How does a small protein take hold of a surface that mixes polar backbone, oily side chains and exposed charge? Any polar group it takes out of water needs a new partner, and any nonpolar patch needs a matching shape. Our target, a halobacterial output domain-containing protein from Natrinema, poses this problem with a β-strand, a neighboring helix and a proline-rich tail.

The target sequence is: MTDFQNHDVDGADGGTPFVTERKSSETTVQAILRGITTVTGVDETELDPLYDAVAVEALTALVEHGDRPIRVTFGYEGHTVVVDGDGSIRIVDDPPRNPPAGSD

We start from this 90-residue minibinder: GKEKKFKVPSKTKKKNWIEVERTTKDGDTLRLYIETEGDEKKNTLTITMYMDASSKKARKKLKKIMKKMKAFLKKNGGKNIAKALKLFLQ

Predicted structure:
């Protein structure tokens, strides 16, 4: 049995992750960009395009599906972004992940 | 977990990763991790996918999904990772 549990998202080191919620008037992408600009203080025009992240369109499809639990985690702008299907967004200062070492 | 690694045509140069965890109606957990790395000289994207699931039945389902994702990406190229991930929602 293999466990890829990772505890980095739970606000270790520098404390509490930044938490926000997607507004009904926002896309998931807009909510992530708002969260990142809030945490970093960097204007959206200075950020790397979120579209260059491999999963932008998939991210929208995955998390805006409202009838099943889903969690998407990815690296962006030196942070780990965790997006839940209920609209919750958490942003943690964390290095990029490697895949967990598999036992099978 | 099960790993699949392959290359597709793509002009992207960035290294990216995404992890998706989804719970089915039966309470099983499906996890998919995708890492990509572009090769500017070859205009290719190396895609590494790892998967795991909370039960043998769920793992078999996820393995079939990953096979469909790989086939889709080989046919349609690396710009279509988002569309391939929609198969994970099924």
């Amino acid at each position: 049995m293999t466990d890829f549990q990772n505890h980095d998202v739970d606000g270790a080191d520098g404390g509490t992750p930044f938490v926000t919620e997607r507004k009904s008037s926002e896309t998931t992408v807009q909510a992530i960009l708002r969260g990142i600009t809030t945490v970093t203080g960097v204007d959206e025009t200075e950020l790397d395009p979120l579209y260059d992240a491999v999963a932008v369109e998939a991210l929208t499809a995955l998390v805006e599906h409202g009838d099943r639990p889903i969690r998407v985690t990815f690296g962006y702008e030196g942070h780990t972004v965790v997006v839940d299907g209920d609209g919750s967004i958490r942003i943690v200062d964390d290095p990029p992940r490697n895949p967990p070492a598999g036992s099978d | 977990g099960k790993e699949k690694k392959f290359k597709v045509p793509s002009k992207t140069k960035k290294k990216n990763w995404i992890e998706v965890e989804r719970t089915t109606k039966d309470g099983d957990t499906l996890r998919l991790y995708i890492e990509t790395e572009g090769d500017e000289k070859k205009n290719t994207l190396t895609i590494t996918m790892y998967m795991d699931a909370s039960s043998k039945k769920a793992r078999k389902k996820l393995k079939k999904i990953m096979k469909k994702m790989k086939a889709f990406l080989k046919k349609n190229g690396g710009k279509n990772i988002a569309k391939a991930l929609k198969l994970f929602l099924q």

Nothing here is measured by experiment; every structure and binding effect is a computational prediction.

At the start, binder Glu19, Glu21 and Thr23, on strand 2, form backbone hydrogen bonds with target Thr73, Arg71 and Pro69, while binder helix 2 rests against target Ala58 and Leu62. Each step makes mutations in the best binder so far, which we call the baseline.

## Step 1: Positions 52 and 89

Does changing aspartate 52 to isoleucine and leucine 89 to tyrosine improve recognition of the target? No, predicted recognition worsens.

On strand 4, Ile52 reaches target Pro100, where the aspartate has no steady partner. On helix 2, Tyr89 keeps the leucine's contact with target Leu62 and adds His65. These added contacts do not explain the loss, and we keep the starting design.

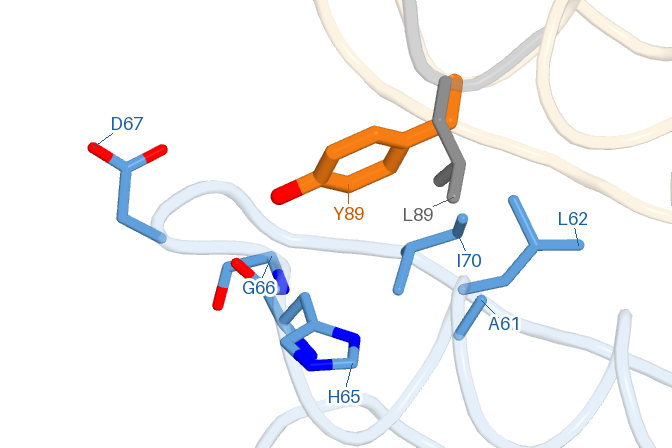
Leucine 89 to tyrosine near target Leu62 and His65, with the old side chain gray, the new one orange and target residues blue. These views use one predicted model apiece and draw its polar contacts as dashes; a bond that most other predictions lack is treated as absent in the text.

## Step 2: Positions 23 and 79

Is threonine 23 to isoleucine, with lysine 79 to glutamate, likely to strengthen binding? Yes, stronger binding is predicted.

Ile23 preserves the backbone bond and contact with target Pro69 and also reaches Asp3 and Phe4. Binder Glu21 now meets that phenylalanine too. A larger nonpolar side chain plausibly suits these rings, although loop position 79, without a steady contact before or after, could contribute indirectly. Both mutations enter the baseline.

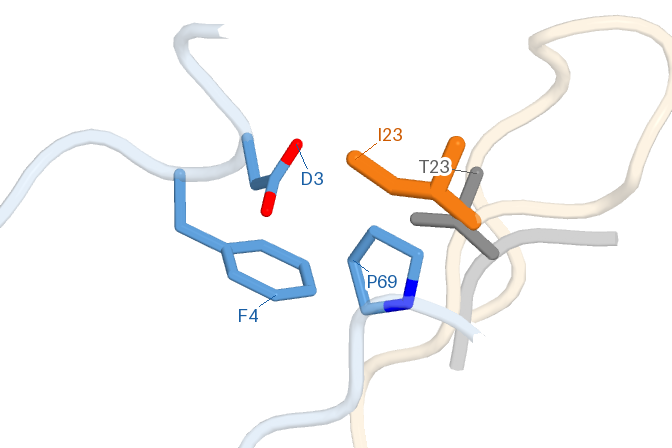
Threonine 23 to isoleucine beside target Asp3, Phe4 and Pro69.

## Step 3: Positions 22 and 33

With arginine 22 to tyrosine and tyrosine 33 to methionine, does the binder become less sticky? Yes, it is predicted to be less sticky.

On strand 2, Tyr22 replaces a like-charge encounter with target Arg68 by a hydrogen bond. On strand 3, Met33 extends the contact with target Pro99 to Arg97 and Pro100. But Ile23 loses target Phe4 and Leu89 loses target His65, which may outweigh those gains. The baseline stands.

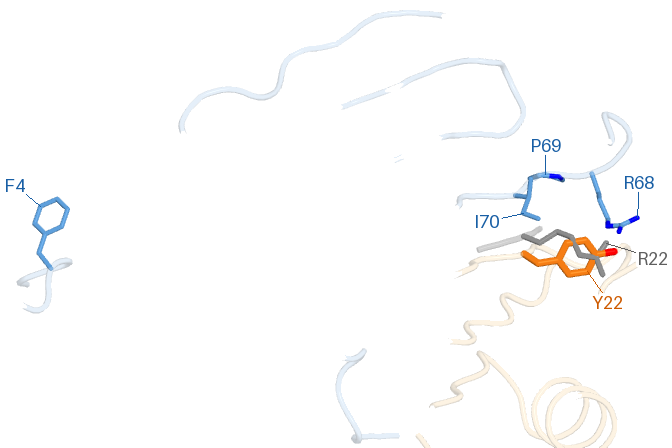
Arginine 22 to tyrosine near target Arg68 and Ile70.

## Step 4: Positions 22 and 31

Do arginine 22 to glutamate and arginine 31 to asparagine give better affinity than the baseline has? No, computed affinity is poorer.

Glu22 turns the repulsion with target Arg68 into a salt bridge, while position 31, on strand 3, has no steady contact either way. Binder Ala82 shifts from target Ala58 to Ala55, and Leu89 loses target His65. Perhaps the bridge repays too little of the cost of shedding water. We keep neither mutation.

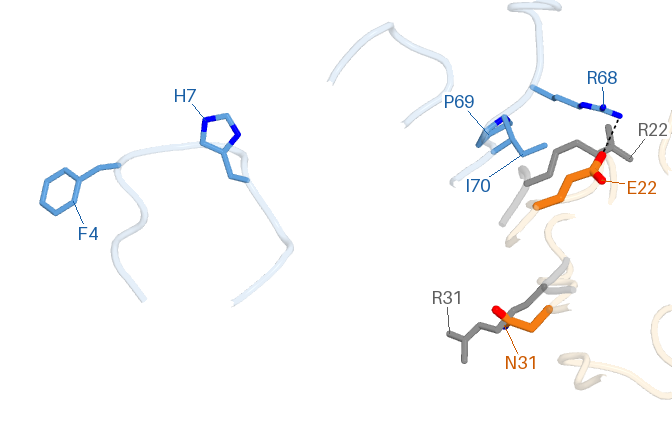
Arginine 22 to glutamate and arginine 31 to asparagine, with target Phe4 and Arg68.

## Step 5: Positions 17 and 31

Do tryptophan 17 to alanine and arginine 31 to threonine confer improved recognition? No, modelled recognition worsens.

Trp17, on strand 2, spreads across target Thr73, Phe74, Gly75 and Arg97, whereas alanine only grazes the strand. Binder Asn16 also loses its hydrogen bond to the backbone of target Asp52. Since position 31 still has no steady partner, the missing ring is the likelier cause. The baseline holds.

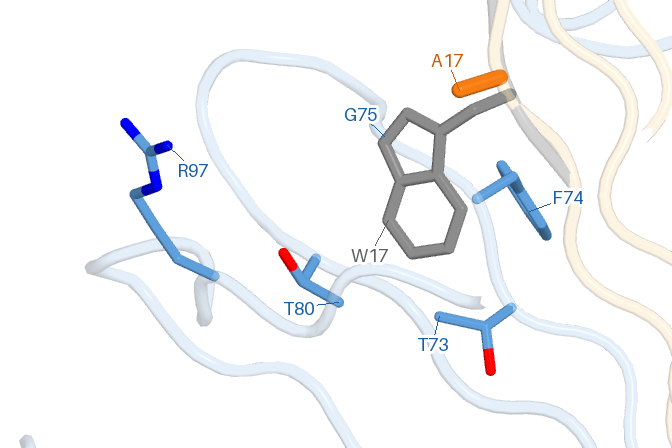
Tryptophan 17 to alanine over target Thr73, Phe74 and Gly75.

## Step 6: Positions 23 and 85

Are isoleucine 23 to valine and leucine 85 to phenylalanine likely to strengthen binding? No, the predicted effect is about neutral.

The shorter Val23 holds target Pro69 but gives up Asp3 and Phe4. On helix 2, Phe85 adds target Ala55 to the existing Ala58 contact. Loss and gain may cancel, and neither mutation is kept.

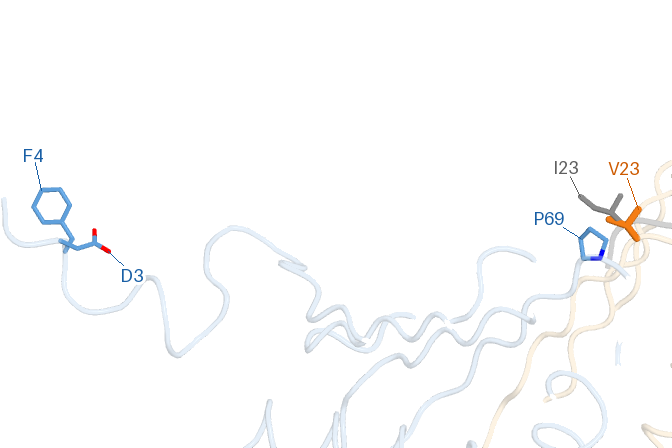
Isoleucine 23 to valine beside target Asp3, Phe4 and Pro69.

## Step 7: Positions 1 and 16

Does the binder become less sticky with glycine 1 to tyrosine and asparagine 16 to tyrosine? No, it is modelled as about equally sticky.

The binder's first residue loses a faint contact with the target's tail. On strand 2, Tyr16 stays against target Ala53 but drops the hydrogen bond to Asp52, while binder Ile18 gains target Val54 and Phe74. That bond seems dispensable or compensated. The baseline is unchanged.

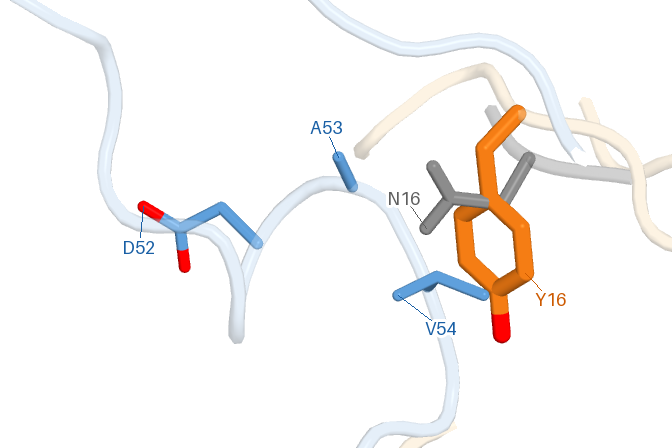
Asparagine 16 to tyrosine near target Asp52, Ala53 and Val54.

## Step 8: Positions 20 and 23

Do valine 20 to arginine and isoleucine 23 to serine give better affinity? No, predicted affinity is far poorer.

In the baseline, Val20 on strand 2 nestles among target Leu62, Ile70 and Val72, and Ile23 covers target Phe4 and Pro69. The variant cannot be placed reliably, so we can only infer that a charge among oily residues, a smaller polar side chain at 23, or both are responsible. We discard it.

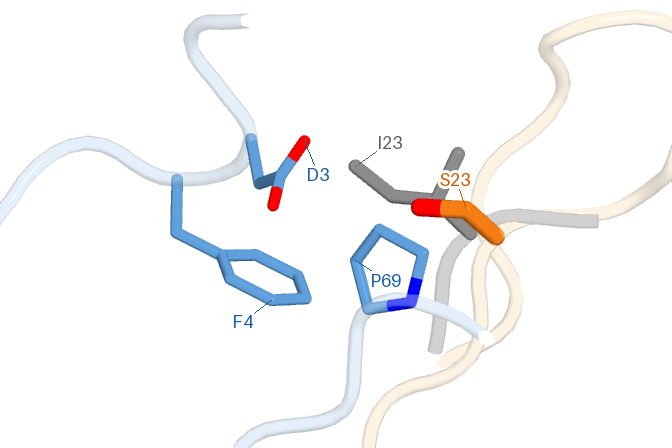
Isoleucine 23 to serine, laid onto the earlier design's pose, near target Phe4 and Pro69.

## Step 9: Positions 20 and 33

Does recognition improve with valine 20 to aspartate and tyrosine 33 to threonine? No, it is predicted to worsen greatly.

Again the bound arrangement is uncertain. Aspartate would bring charge into the target's nonpolar patch where valine sits, and threonine removes the ring lying against target Pro99. Either could hurt, and the baseline stays.

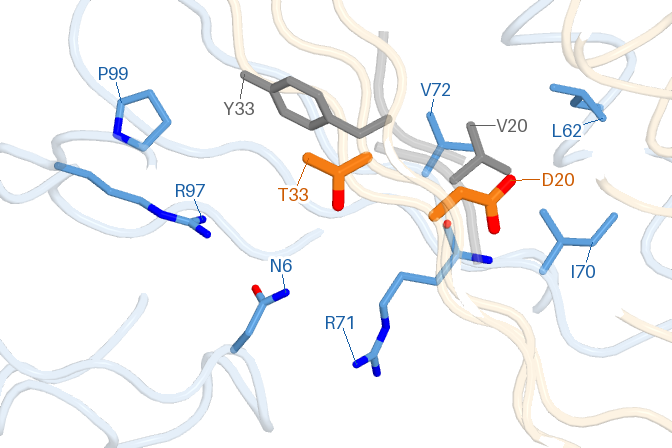
Valine 20 to aspartate and tyrosine 33 to threonine, with target Ile70, Val72 and Pro99.

## Step 10: Positions 21 and 52

Is glutamate 21 to leucine, with aspartate 52 to glutamate, likely to strengthen binding? No, much weaker binding is expected.

Baseline Glu21 touches target Phe4 and pairs with the backbone of Arg71, while binder Asp52 lies near the like-charged target Asp104. Leucine could make the same backbone bond, and with no trustworthy variant structure, the large loss remains unexplained. Neither mutation goes forward.

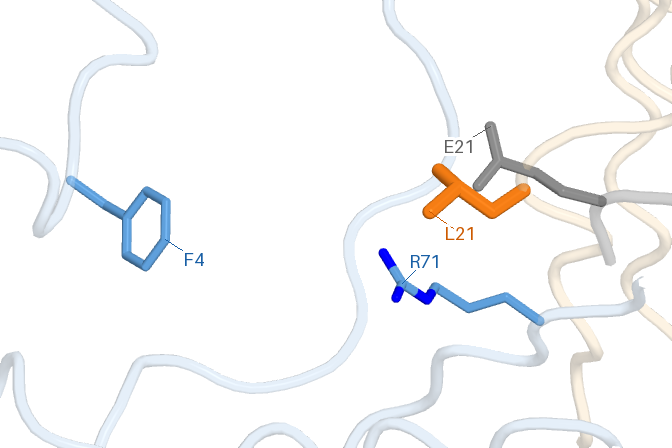
Glutamate 21 to leucine near target Phe4 and Arg71.

## Step 11: Positions 16 and 82

With asparagine 16 to arginine and alanine 82 to methionine, does the binder become less sticky? No, it is predicted to become stickier.

Arg16 trades target Asp52 and Ala53 for Tyr51. On helix 2, Met82 trades target Glu57 and Ala58 for Ala55 and Leu59. Binder Trp17 gains target Thr80 and Pro96, although Val20 and Leu89 lose target Leu62. Arginine often lies well against aromatic rings, and flexible methionine suits nonpolar recesses, so either may help. Both join the baseline.

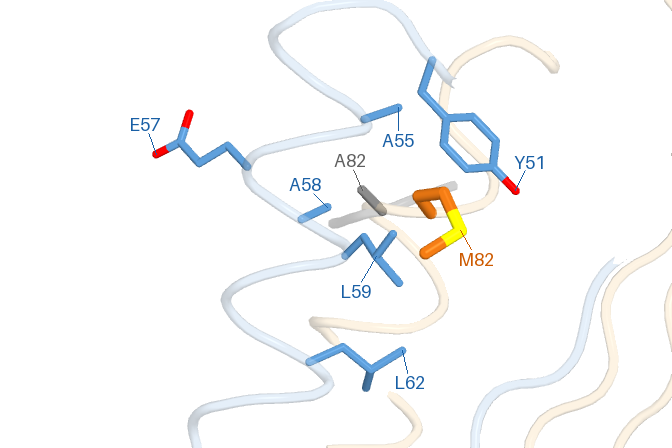
Alanine 82 to methionine near target Ala55, Ala58 and Leu59.

## Step 12: Positions 17 and 31

Do tryptophan 17 to threonine and arginine 31 to glutamine give better affinity than this new baseline has? No, computed affinity is far poorer.

Threonine merely brushes target Thr73, Phe74 and Gly75, and misses Thr80 and Pro96. Position 31 retains its contact with target Pro100. As in step 5, the evidence points to the broad tryptophan ring, which can lie close over a glycine. We keep the baseline.

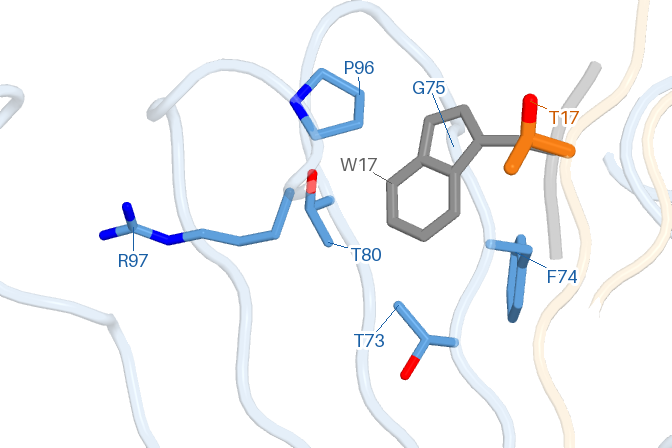
Tryptophan 17 to threonine near target Gly75, Thr80 and Pro96.

## Step 13: Positions 22 and 86

Do arginine 22 to methionine and lysine 86 to glutamate improve recognition? No, predicted recognition is essentially unaffected.

Met22 still touches target Arg68, shedding the repulsion but also a hydrogen bond to its backbone and the contact with Ile70. These effects may offset each other. On helix 2, Glu86 keeps target Ala61 and loses Ala58. Neither mutation is adopted.

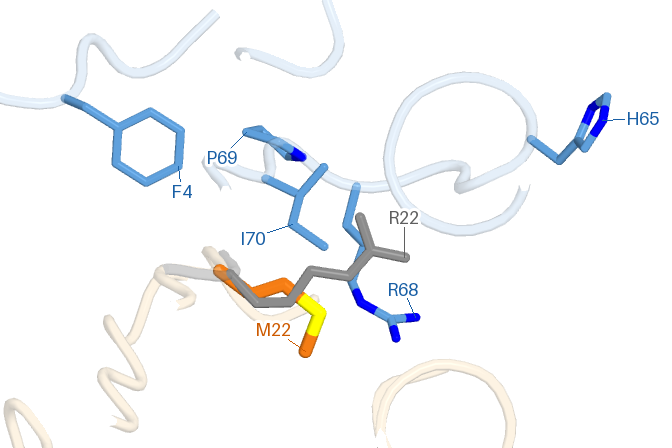
Arginine 22 to methionine near target Arg68 and Ile70.

## Step 14: Positions 3 and 86

Are glutamate 3 to lysine and lysine 86 to glutamate likely to strengthen binding? No, the prediction is roughly neutral.

Loop position 3, previously without a steady partner, now skims target Asp104, probably too loosely for the opposite charges to matter. Glu86 again keeps only target Ala61. The baseline remains.

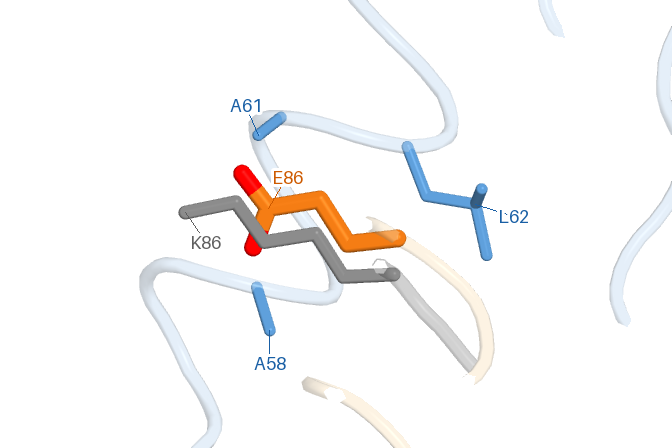
Lysine 86 to glutamate beside target Ala58, Ala61 and Leu62.

## Step 15: Positions 86 and 89

Does the binder become less sticky with lysine 86 to glutamate and leucine 89 to alanine? Yes, less sticky, according to the prediction.

Glu86 now leaves target Ala58 and Ala61. Ala89 faintly meets target Leu62 and Ile70, where baseline Leu89 has no steady contact. Binder Val20 loses target Ile70, Glu21 loses target Phe4, and Arg22 loses its bond to target Arg68, suggesting that these helix mutations together unsettle the strand. We drop both.

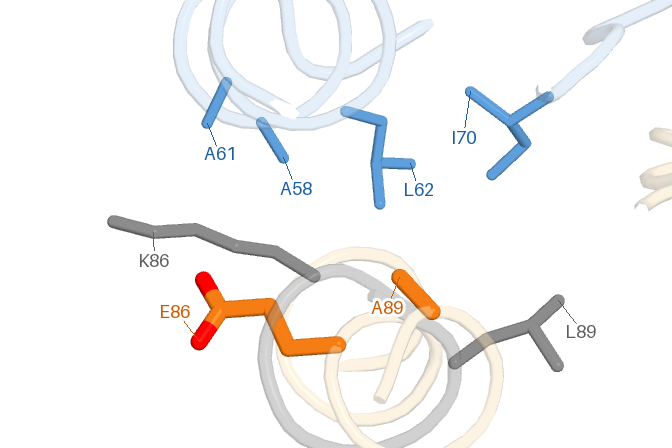
Lysine 86 to glutamate and leucine 89 to alanine, with target Ala61, Leu62 and Ile70.

## Step 16: Positions 18 and 25

Do isoleucine 18 to methionine and lysine 25 to arginine give better affinity? No, modelled affinity is poorer.

On strand 2, Met18 retains target Val72 but loses Phe74. Loop residue 25, formerly resting on target Arg68, gains a salt bridge to target Asp67 yet sits near Arg68's like charge. Binder Arg22 and Ile23 lose their hydrogen bonds to that arginine. Branched isoleucine may fit better, but either mutation could be responsible. The baseline stands.

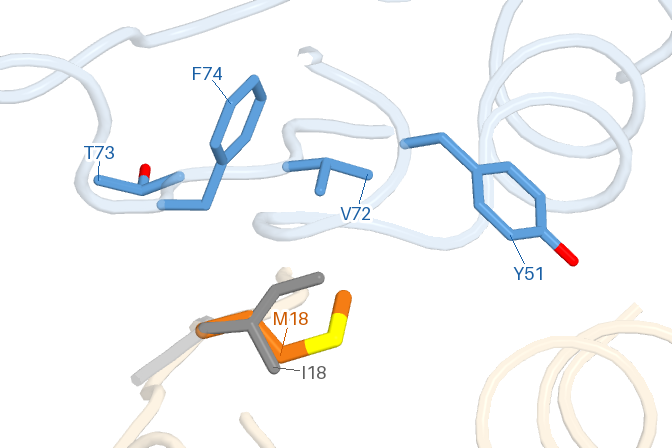
Isoleucine 18 to methionine near target Val72 and Phe74.

## Step 17: Positions 72 and 86

Does phenylalanine 72 to tyrosine, with lysine 86 to glutamate, confer improved recognition? No, computed recognition is about the same.

Binder position 72, on helix 1, has no steady target contact with either ring. Glu86 touches target Ala58 and Ala61 as lysine does, and alanines offer no charge to favor one over the other. We keep neither mutation.

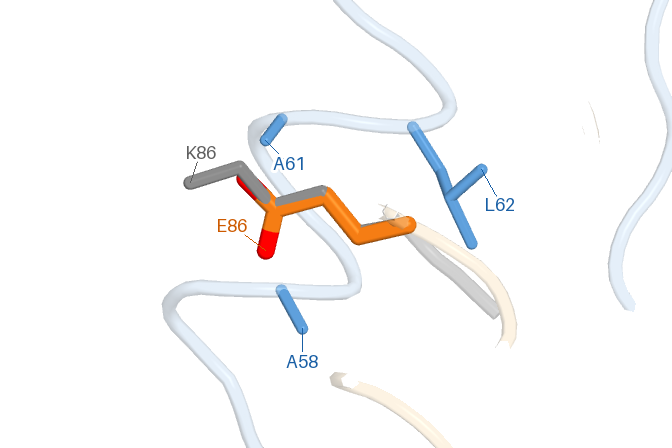
Lysine 86 to glutamate near target Ala58 and Ala61.

## Step 18: Positions 85 and 89

Are leucine 85 to alanine and leucine 89 to alanine likely to strengthen binding? No, binding is predicted to stay about level.

Both leucines are marginal to the baseline interface, and the alanines make only glancing contacts. Binder Met82 gains target Leu62 and Val72, perhaps offsetting lost strand contacts with target Val72 and Arg68. Each mutation from step 15 is thus tolerated in other company. The baseline holds.

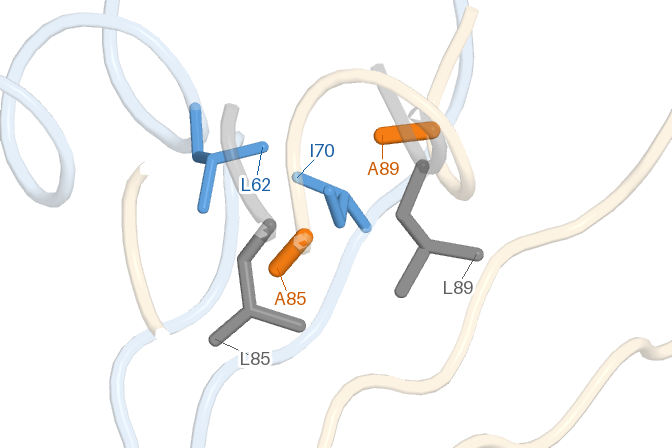
Leucine 85 to alanine and leucine 89 to alanine near target Leu62 and Ile70.

## Step 19: Positions 20 and 22

Do valine 20 to tryptophan and arginine 22 to tyrosine give better affinity? No, predicted affinity is far poorer.

Trp20 meets target Leu62 instead of Ile70 and Val72. Tyr22 stays against target Arg68 and Ile70 without the hydrogen bond, and binder Lys25 and Gln90 lose hold of that arginine. Tryptophan is probably too bulky for the valine's niche, though Tyr22, also present in step 3, may share the cost. Both are set aside.

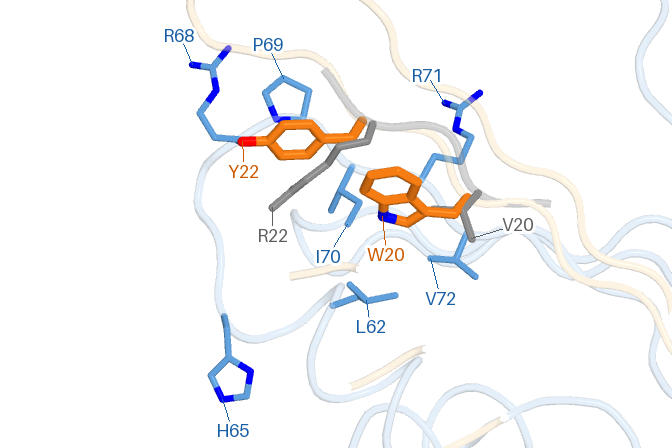
Valine 20 to tryptophan and arginine 22 to tyrosine, with target Leu62, Arg68, Ile70 and Val72.

## What does this target want?

The best design comes from step 11 and is predicted to bind better than the start. It carries asparagine 16 to arginine, threonine 23 to isoleucine, lysine 79 to glutamate and alanine 82 to methionine, and its interface is modelled with confidence.

Its sequence is: GKEKKFKVPSKTKKKRWIEVERITKDGDTLRLYIETEGDEKKNTLTITMYMDASSKKARKKLKKIMKKMKAFLKKNGGENIMKALKLFLQ

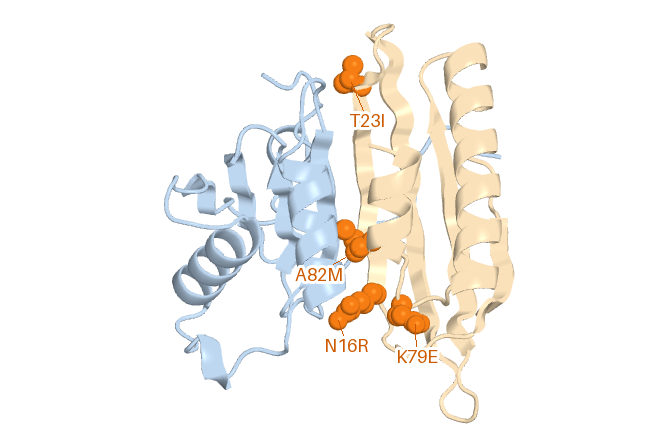
The whole final complex, with the target pale blue, the binder pale orange and side chains that differ from the start as orange spheres.

The predictions favor a binder strand whose positions 19, 21 and 23 pair with the backbone of target Thr73, Arg71 and Pro69. Along it, they favor a broad aromatic ring at 17 over target Gly75, a branched nonpolar residue at 18 against target Val72 and Phe74, a compact one at 20 against target Ile70 and Val72, and another nonpolar residue at 23 beside target Phe4 and Pro69.

Around that strand, the favored design sets arginine at 16 against target Tyr51, a long nonpolar side chain at 82 against target Ala55 and Leu59, and tyrosines at 33 and 50 against the target's tail prolines. Binder positions 85, 86 and 89 are more forgiving, though not in every combination. Because the mutations come in pairs, each individual preference is an inference.

The predictions argue against shrinking position 17, putting charge or great bulk at 20, and assuming that Glu21 is freely replaceable. They also give little reason to chase a salt bridge or hydrogen bond around target Arg68 when contacts elsewhere are lost in exchange.